# Fitting a nanobody to the charged face of CsgC

How do you hold on to a surface that is already comfortable in water? Our target is the curli assembly protein CsgC from Aureimonas, and the site is a stretch of strands crowded with glutamates. Every charge that a binder covers gives up some water, and something has to repay that cost.

Here is the target: MRFAAASCLVGALLMGGPVHAQDAPMAIASIVVEPGAGTVRLTGRALGLSNGHVEARMMIEKSGPSGRTSTTQGGEFELSVGQDAVVATVGLSLSPGDKLDVDLVLTNGEREISRSRLNVGS

And here is our starting nanobody: DVQLQASGGGSVQAGGSLRLSCVASQNIFNFFSLGWYRQVPGSQRERVALINIGTPSYAGSVEGRFTISRDNAKNSIYLQMNNLKPEDSAVYYCRAFGDRKYWGQGTQVTVSS

In silico complex, binder last:
Amino acid sequence: MRFAAASCLVGALLMGGPVHAQDAPMAIASIVVEPGAGTVRLTGRALGLSNGHVEARMMIEKSGPSGRTSTTQGGEFELSVGQDAVVATVGLSLSPGDKLDVDLVLTNGEREISRSRLNVGS
Amino acid sequence: DVQLQASGGGSVQAGGSLRLSCVASQNIFNFFSLGWYRQVPGSQRERVALINIGTPSYAGSVEGRFTISRDNAKNSIYLQMNNLKPEDSAVYYCRAFGDRKYWGQGTQVTVSS
């Protein structure tokens, strides 16, 4: 009982740690996957949490029976608070046995702001 | 690799207008951000305008006076610069961002009082 209460206090400080300015990224990266007939559409998105300049890079590697593809898309964006912007979009063929690795990185200058990764086997 | 060729700089009086052009060496689709930066000697390059798959954006100092546009058929972007001020004098560079950052050579803009 007392240890559980003490763990809750320590856990709250450690587990629920400060989510103030240092823990709040300028933007949040996400990857949306939309399947089609033998295809997939990948959309990179950035949700702005503060106003500012964001560089986005979505790196895509596909390998398997249908062949090997490596591609990178990127851009520079001025994000506003609450803006959910499309920062990359790619359509690919995807067959059974293909592996897909997607990495979306958001940066400001040299500083990484946010990253989202996706691994798909089929 | 992408090569960028900027042109259209020159000398004008304050209040005048210029139009810059930048041609890319290969097809740049909606997946590259394109833009204009400028540099005054002794300073870092500063962002002027960006165009990407979203809405164009501008530095506060040029908003309302400059307009960036794109012609995908010609692999080109443009910067229409109106109501020019002496502080707009700089070397203007076009830039593309995709798999990496690409810069064109600069074009000089000089605005006299």

Every structure and binding outcome here is computed rather than measured. Residues are numbered sequentially along each chain, without an antibody numbering scheme.

At the outset, the binder's Arg47, Arg95 and Lys101 form salt bridges with target glutamates, while its Phe31 and Phe97 lie against the strands. Each trial makes substitutions in the best design so far, which I'll call the template.

## 1. F31Y and N52D

Where F31Y and N52D are made, predicted affinity slips. In the template, Phe31 of CDR1 touches the target's Gln73 and Thr89, and Asn52 of CDR2 hydrogen-bonds to the backbone of its Glu76. The variant cannot be placed reliably. An aspartate beside Glu76 may be repelled, but we can't separate that from the added tyrosine hydroxyl.

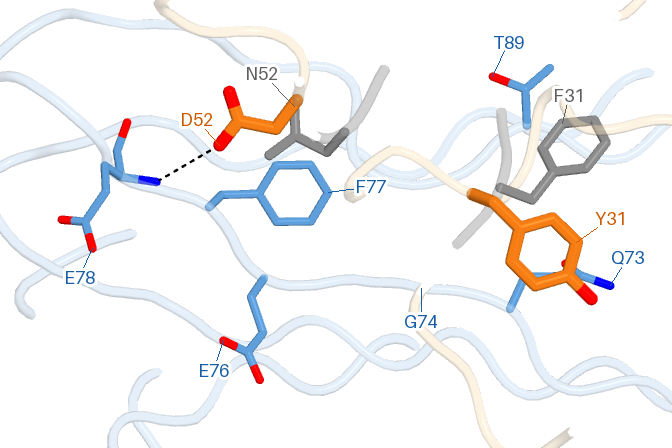
N52D and F31Y near the target's Gln73, Glu76, Phe77 and Thr89, with old side chains gray, new ones orange and target residues blue. Each close-up shows one of several predicted models, with close polar atoms joined by dashes; some don't hold up in repeat predictions, and the text doesn't count them.

## 2. G98Q

With G98Q, modelled engagement of the target wanes. Gly98, in CDR3, only grazes the target's Arg57, Gln73 and Gly74, and the glutamine variant has no dependable pose. Perhaps the loop needs glycine's flexibility or small size.

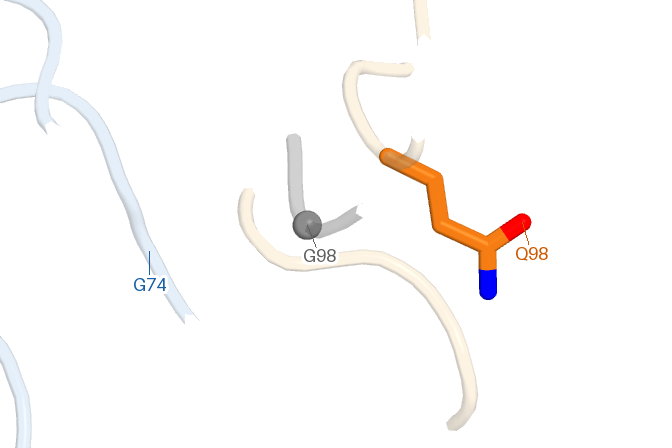
G98Q beside the target's Gly74.

## 3. L50H and F97M

We try L50H with F97M, and predicted binding holds about steady. His50 in CDR2 keeps leucine's contact with the target's Glu76 and adds a hydrogen bond to its backbone. Met97 in CDR3 covers the target's Glu55, Gly75 and Glu76, as phenylalanine does, but loses Gly74. With no clear gain, we keep the template.

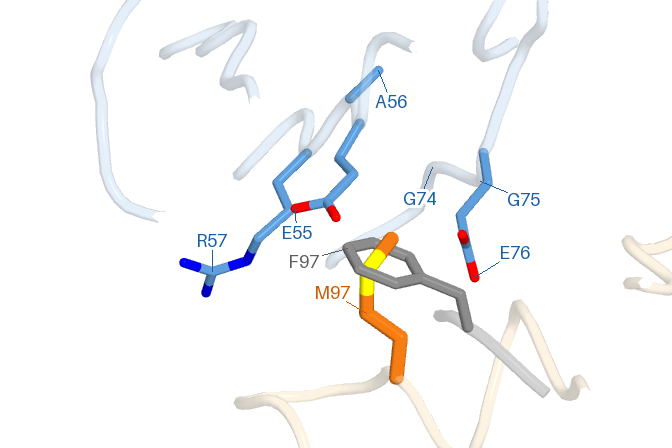
F97M near the target's Glu55, Arg57, Gly75 and Glu76.

## 4. K101F

After K101F, the modelled interface is far more stable. CDR3 gives up a salt bridge to the target's Glu55, and the new ring rests against both Glu55 and Glu110. The binder's framework Trp103 now touches and hydrogen-bonds to Glu110, although its Tyr37 and Asn52 lose hydrogen bonds to Glu76.

Why would a ring suit glutamates? They have nonpolar carbons behind their charges, and covering those may be worth more than an exposed ion pair. This becomes our template.

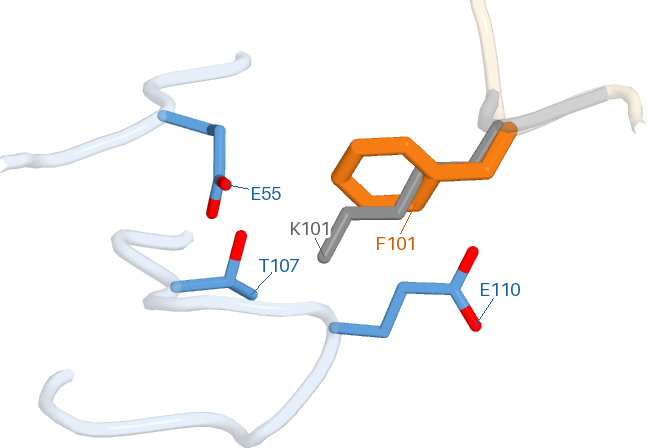
K101F near the target's Glu55, Thr107 and Glu110, with the old binder laid onto the new pose.

## 5. G98P and R100K

Set G98P with R100K against the template, and the predicted advantage goes to the template by a wide margin. Both original CDR3 residues merely brush the target's Arg57, yet the variant finds no convincing pose. Proline may constrain the loop, though the lysine could also contribute.

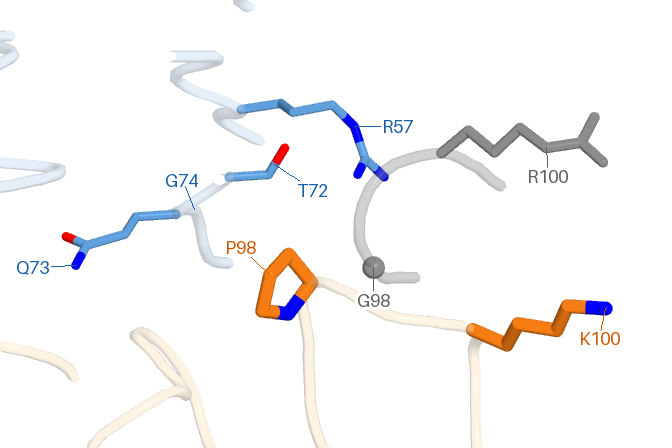
G98P and R100K near the target's Arg57, Thr72, Gln73 and Gly74.

## 6. P56I

P56I renders the nanobody a much weaker binder in the prediction. Pro56 in CDR2 has no lasting contact with the target, and the variant's placement is uncertain. Contacts don't explain this one; proline may be holding the loop in shape.

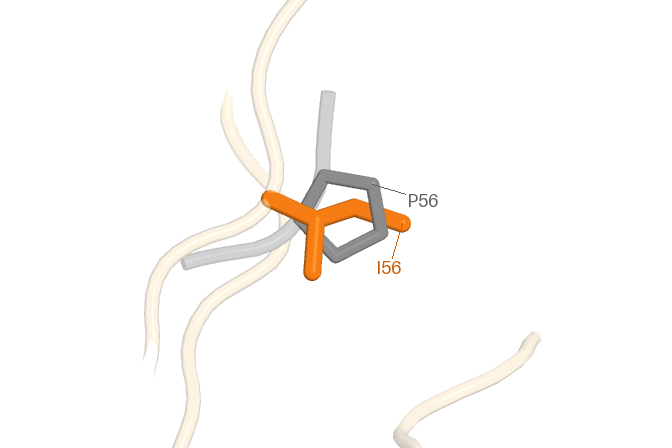
P56I, with the variant laid onto the earlier design's pose and no target residue close enough to draw.

## 7. F32S and F97M

Where F32S and F97M are made, computed affinity falls steeply. In the template, Phe32 of CDR1 covers the target's Thr72, Gln73 and Gly74, while Phe97 spans Glu55, Arg57, Gly75 and Glu76. No reliable pose survives. Met97 was tolerated in trial 3, so I suspect the small, polar serine, but the backgrounds differ.

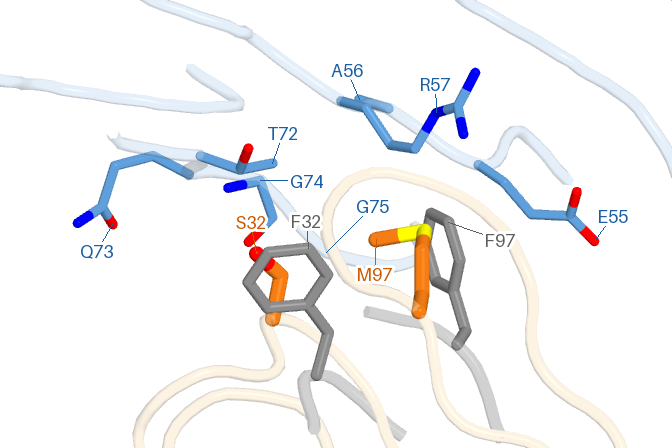
F97M and F32S near the target's Glu55, Arg57, Thr72, Gln73 and Gly74.

## 8. F32L and D99R

With F32L and D99R, predicted engagement intensifies greatly. Leu32 keeps the ring's contacts and also reaches the target's Arg57. In CDR3, Asp99 offered only a backbone hydrogen bond to Arg57. Arg99 lies along the target's Met59, forms a salt bridge with Glu61 and hydrogen-bonds to Thr72.

That looks like a good use of arginine, with the stem on a nonpolar neighbor and the tip among polar partners. We can't divide the credit, and both substitutions go forward.

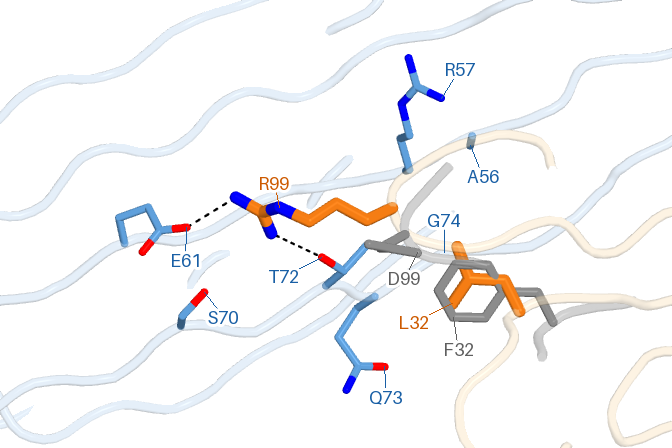
F32L and D99R near the target's Arg57, Glu61, Thr72 and Gln73.

## 9. R99N and F101V

We try R99N with F101V, and binding drops sharply in the model. Asn99 loses the target's Met59, Glu61 and Thr72, and just skims Arg57. Val101 scarcely reaches Glu55, and the binder's Trp103 lets go of Glu110. Both replacements seem too short for the job.

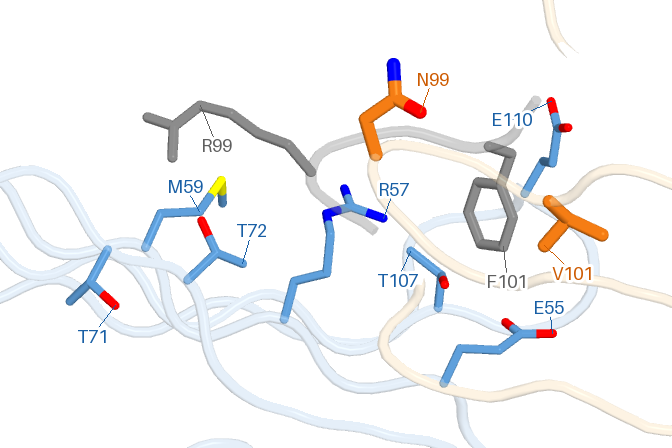
R99N and F101V near the target's Glu55, Arg57, Met59, Thr72 and Glu110.

## 10. F97L and R100G

After F97L and R100G, the modelled interface is plausibly more stable. Leu97 retains the target's Glu55, Arg57, Gly75 and Glu76, giving up Ala56. Position 100 hardly meets Arg57 either way. The binder's Leu32 loses Arg57, while its Phe101 gains both Arg57 and Thr107. Perhaps the slimmer loop lets that ring settle in. The pair gives us our new template.

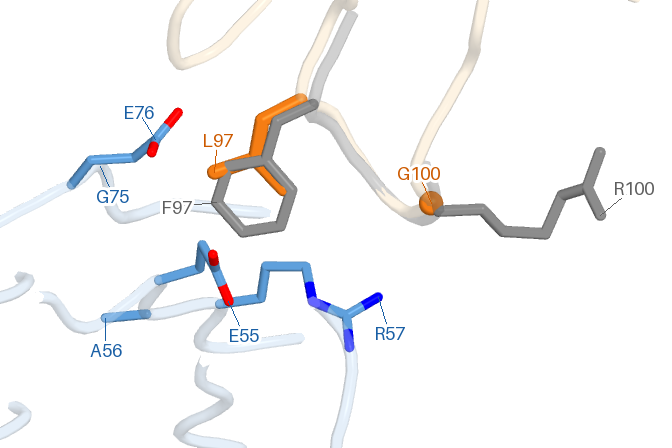
F97L and R100G near the target's Glu55, Arg57, Gly75 and Glu76.

## 11. L50R

Compare L50R with the template, and predicted binding favors the template. Arginine touches the target's Glu76, just as leucine does, but forms no salt bridge with it. The binder's Arg95 does gain one with Glu110, so contacts alone don't explain the loss. Position 50 may be a costly place to shelter a charge.

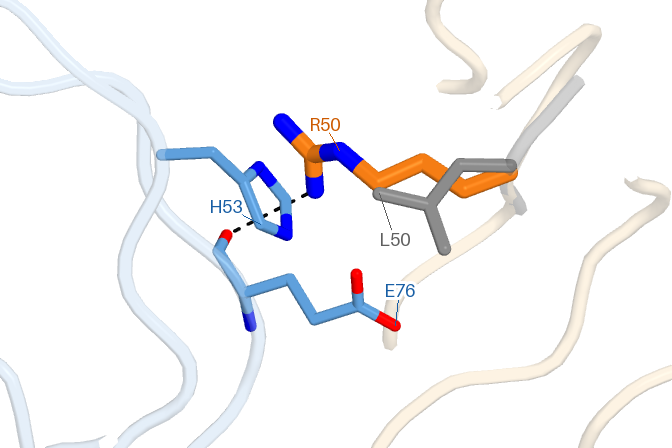
L50R beside the target's His53 and Glu76.

## 12. L32R

L32R makes the binder far less potent in the model. Leucine's contact with the target's Thr72, Gln73 and Gly74 gives way to an unresolved pose. That patch offers no negative charge, and the target's Arg57 is nearby, so arginine is probably a poor match.

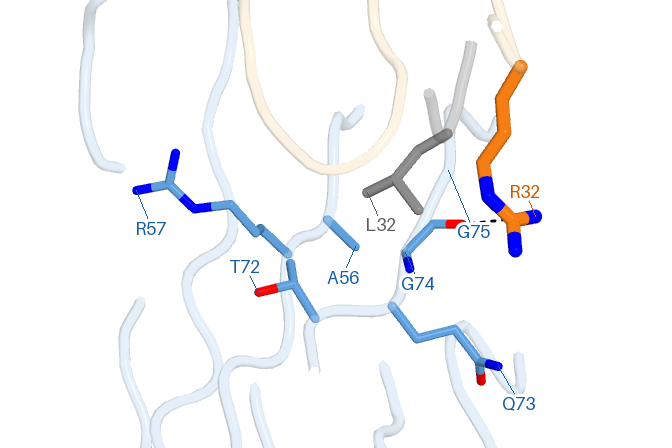
L32R near the target's Arg57, Thr72, Gln73 and Gly74.

## 13. L32I and G98K

Where L32I and G98K are made, expected affinity slips. Ile32 keeps the target's Gln73 and Gly74, but trades Thr72 for Arg57 and Gly75. Lys98, like glycine, makes only glancing contact, and the binder's Phe101 loses Thr107. Either the altered branching or the new side chain at 98 could disturb the fit.

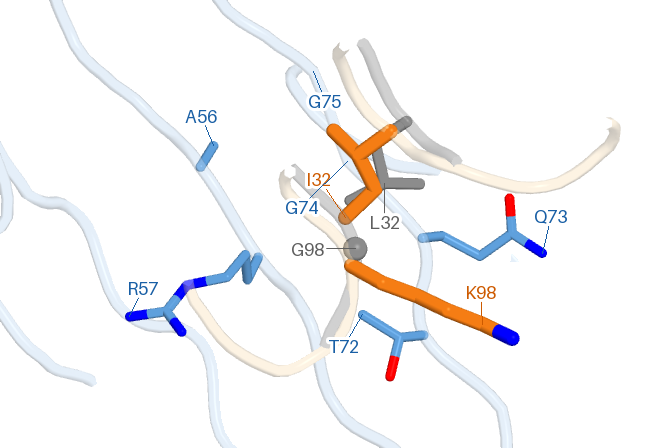
L32I and G98K near the target's Arg57, Thr72, Gln73 and Gly75.

## 14. F101I

With F101I, computed engagement weakens. Phenylalanine spans the target's Glu55, Arg57, Thr107 and Glu110, whereas isoleucine holds only Arg57. Being hydrophobic is apparently not enough, and the ring's broad face seems to matter.

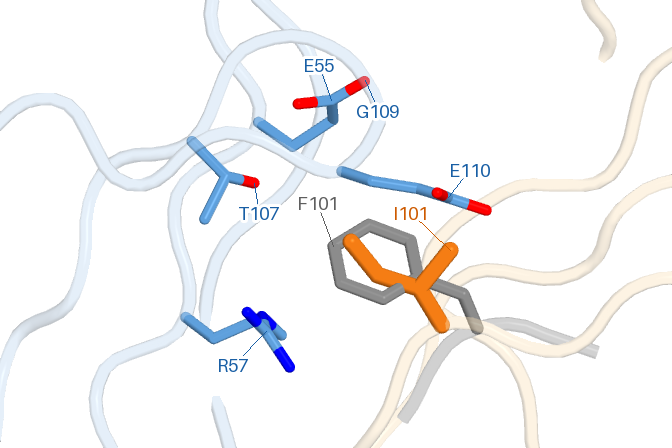
F101I near the target's Glu55, Arg57, Thr107 and Glu110.

## 15. L50D and R99H

We try L50D with R99H, and predicted binding drops a long way. Asp50 puts a negative charge beside the target's Glu76, and the binder's Leu97 loses touch with that glutamate. His99 keeps the contacts with Arg57, Met59 and Thr72, but lacks the salt bridge to Glu61. Added repulsion and lost attraction may both count.

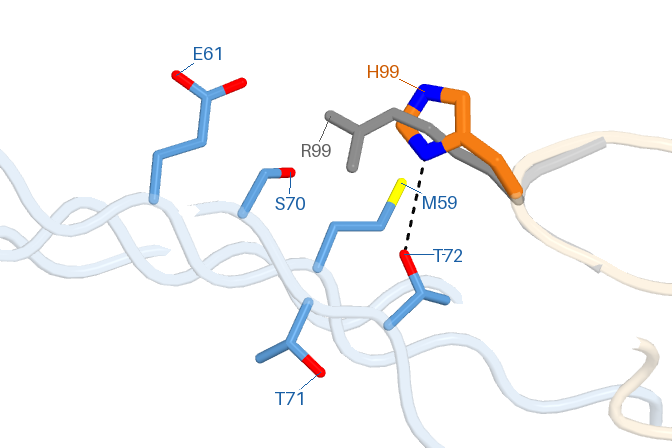
R99H near the target's Met59, Glu61 and Thr72.

## 16. F29S and F101E

After F29S and F101E, the computed interface is much less stable. Position 29 in CDR1 makes no persistent target contact either way. Glu101 abandons the ring's patch, only brushing the target's Arg57, and the binder's Trp103 loses Glu110. An acid near the target's Glu55 and Glu110 is the likelier cause, though serine could affect CDR1's shape.

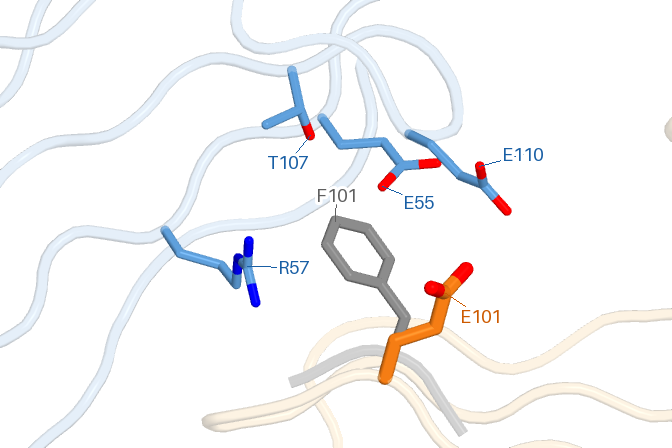
F101E near the target's Glu55, Arg57, Thr107 and Glu110.

## 17. L97I and F101S

Weigh L97I with F101S against the template, and the template is predicted to bind far better. Leu97 and Phe101 both cover the target's Glu55 and Arg57, and with both changed, no trustworthy pose emerges. Serine removes the ring and isoleucine moves a branch toward the backbone; either could loosen the fit.

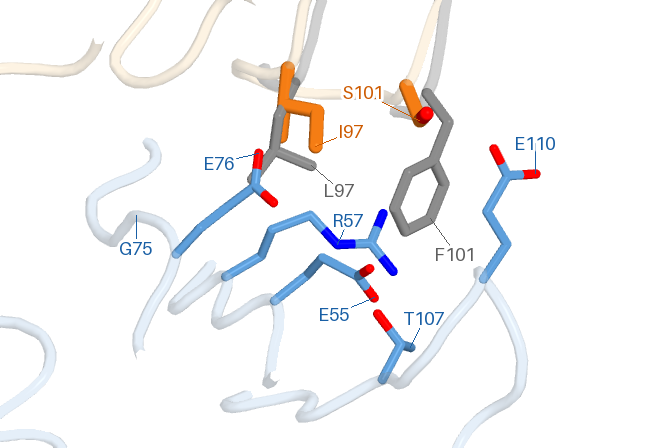
L97I and F101S near the target's Glu55, Arg57, Glu76 and Glu110, with the variant laid onto the earlier design's pose.

## 18. F101W

F101W leaves the binder less potent, by prediction. Tryptophan keeps all of phenylalanine's partners and even hydrogen-bonds to the target's Glu55. But the binder's Arg99 loses Met59, so the larger ring may be nudging the loop out of position.

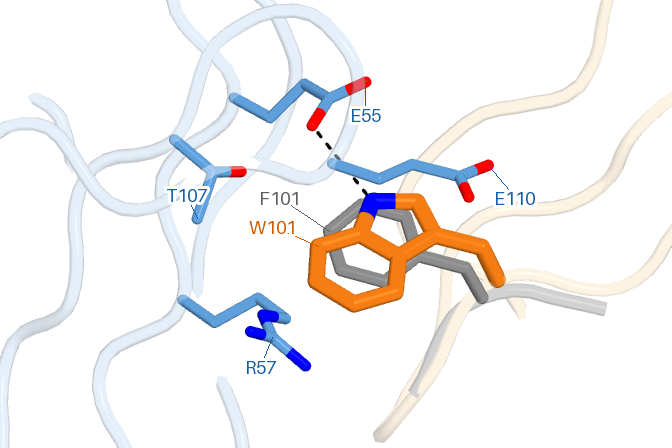
F101W near the target's Glu55, Arg57, Thr107 and Glu110.

## 19. L32F and F101K

Where L32F and F101K restore the starting residues, predicted affinity falls sharply. Phe32 trades the target's Thr72 for Arg57 and Gly75. Lys101 regains the Glu55 salt bridge and hydrogen-bonds to the backbone of Gly109, but the ring's contacts vanish, and the binder's Trp103 no longer rests on Glu110. This agrees with trial 4, although position 32 may share the blame.

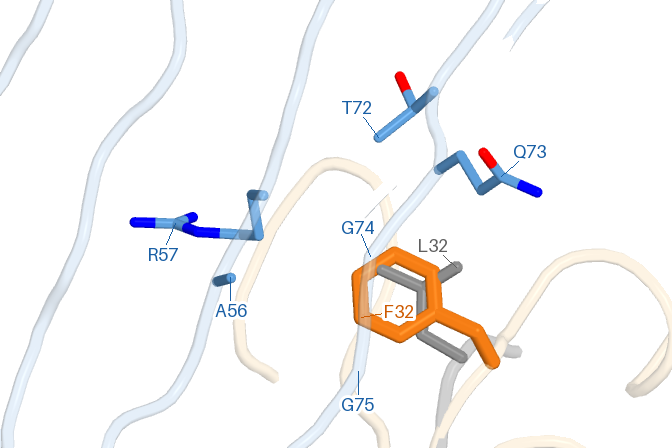
L32F near the target's Arg57, Thr72, Gln73 and Gly75.

## What this target asks of a binder

The best design is the template from trial 10, carrying F32L, F97L, D99R, R100G and K101F. It has a confidently modelled interface and is predicted to bind far better than the start.

Its sequence is: DVQLQASGGGSVQAGGSLRLSCVASQNIFNFLSLGWYRQVPGSQRERVALINIGTPSYAGSVEGRFTISRDNAKNSIYLQMNNLKPEDSAVYYCRALGRGFYWGQGTQVTVSS

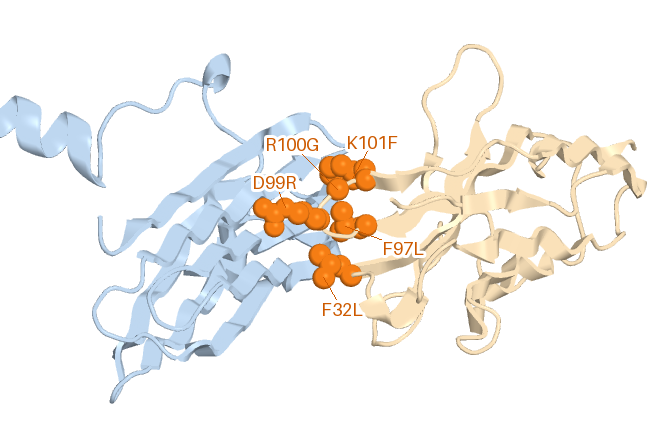
The final complex, with the target pale blue, the binder pale orange and side chains that differ from the start as orange spheres.

The predictions favor nonpolar cover on this charged face. The clearest case is phenylalanine at binder position 101, over the target's Glu55, Arg57, Thr107 and Glu110, with the binder's Trp103 alongside. Lysine, isoleucine and tryptophan each do less well there. Leucine suits position 32, against the target's Thr72 to Gly74, and positions 50 and 97, beside its Glu76, although the choices at 32 and 97 arrived in pairs.

They favor positive charge where it reaches a partner: the binder's Arg99 with Glu61, Arg95 with Glu55 and Glu76, and Arg47 with Glu78. The binder's Ser33 and Asn52 add hydrogen bonds to Glu76.

They argue against arginine at 32 or 50, shorter side chains at 99 or 101, and probably acids facing the target's glutamates. And they favor keeping the binder's Pro56 and Gly98, which contribute little contact but may give the loops the shapes that the rest of the interface needs.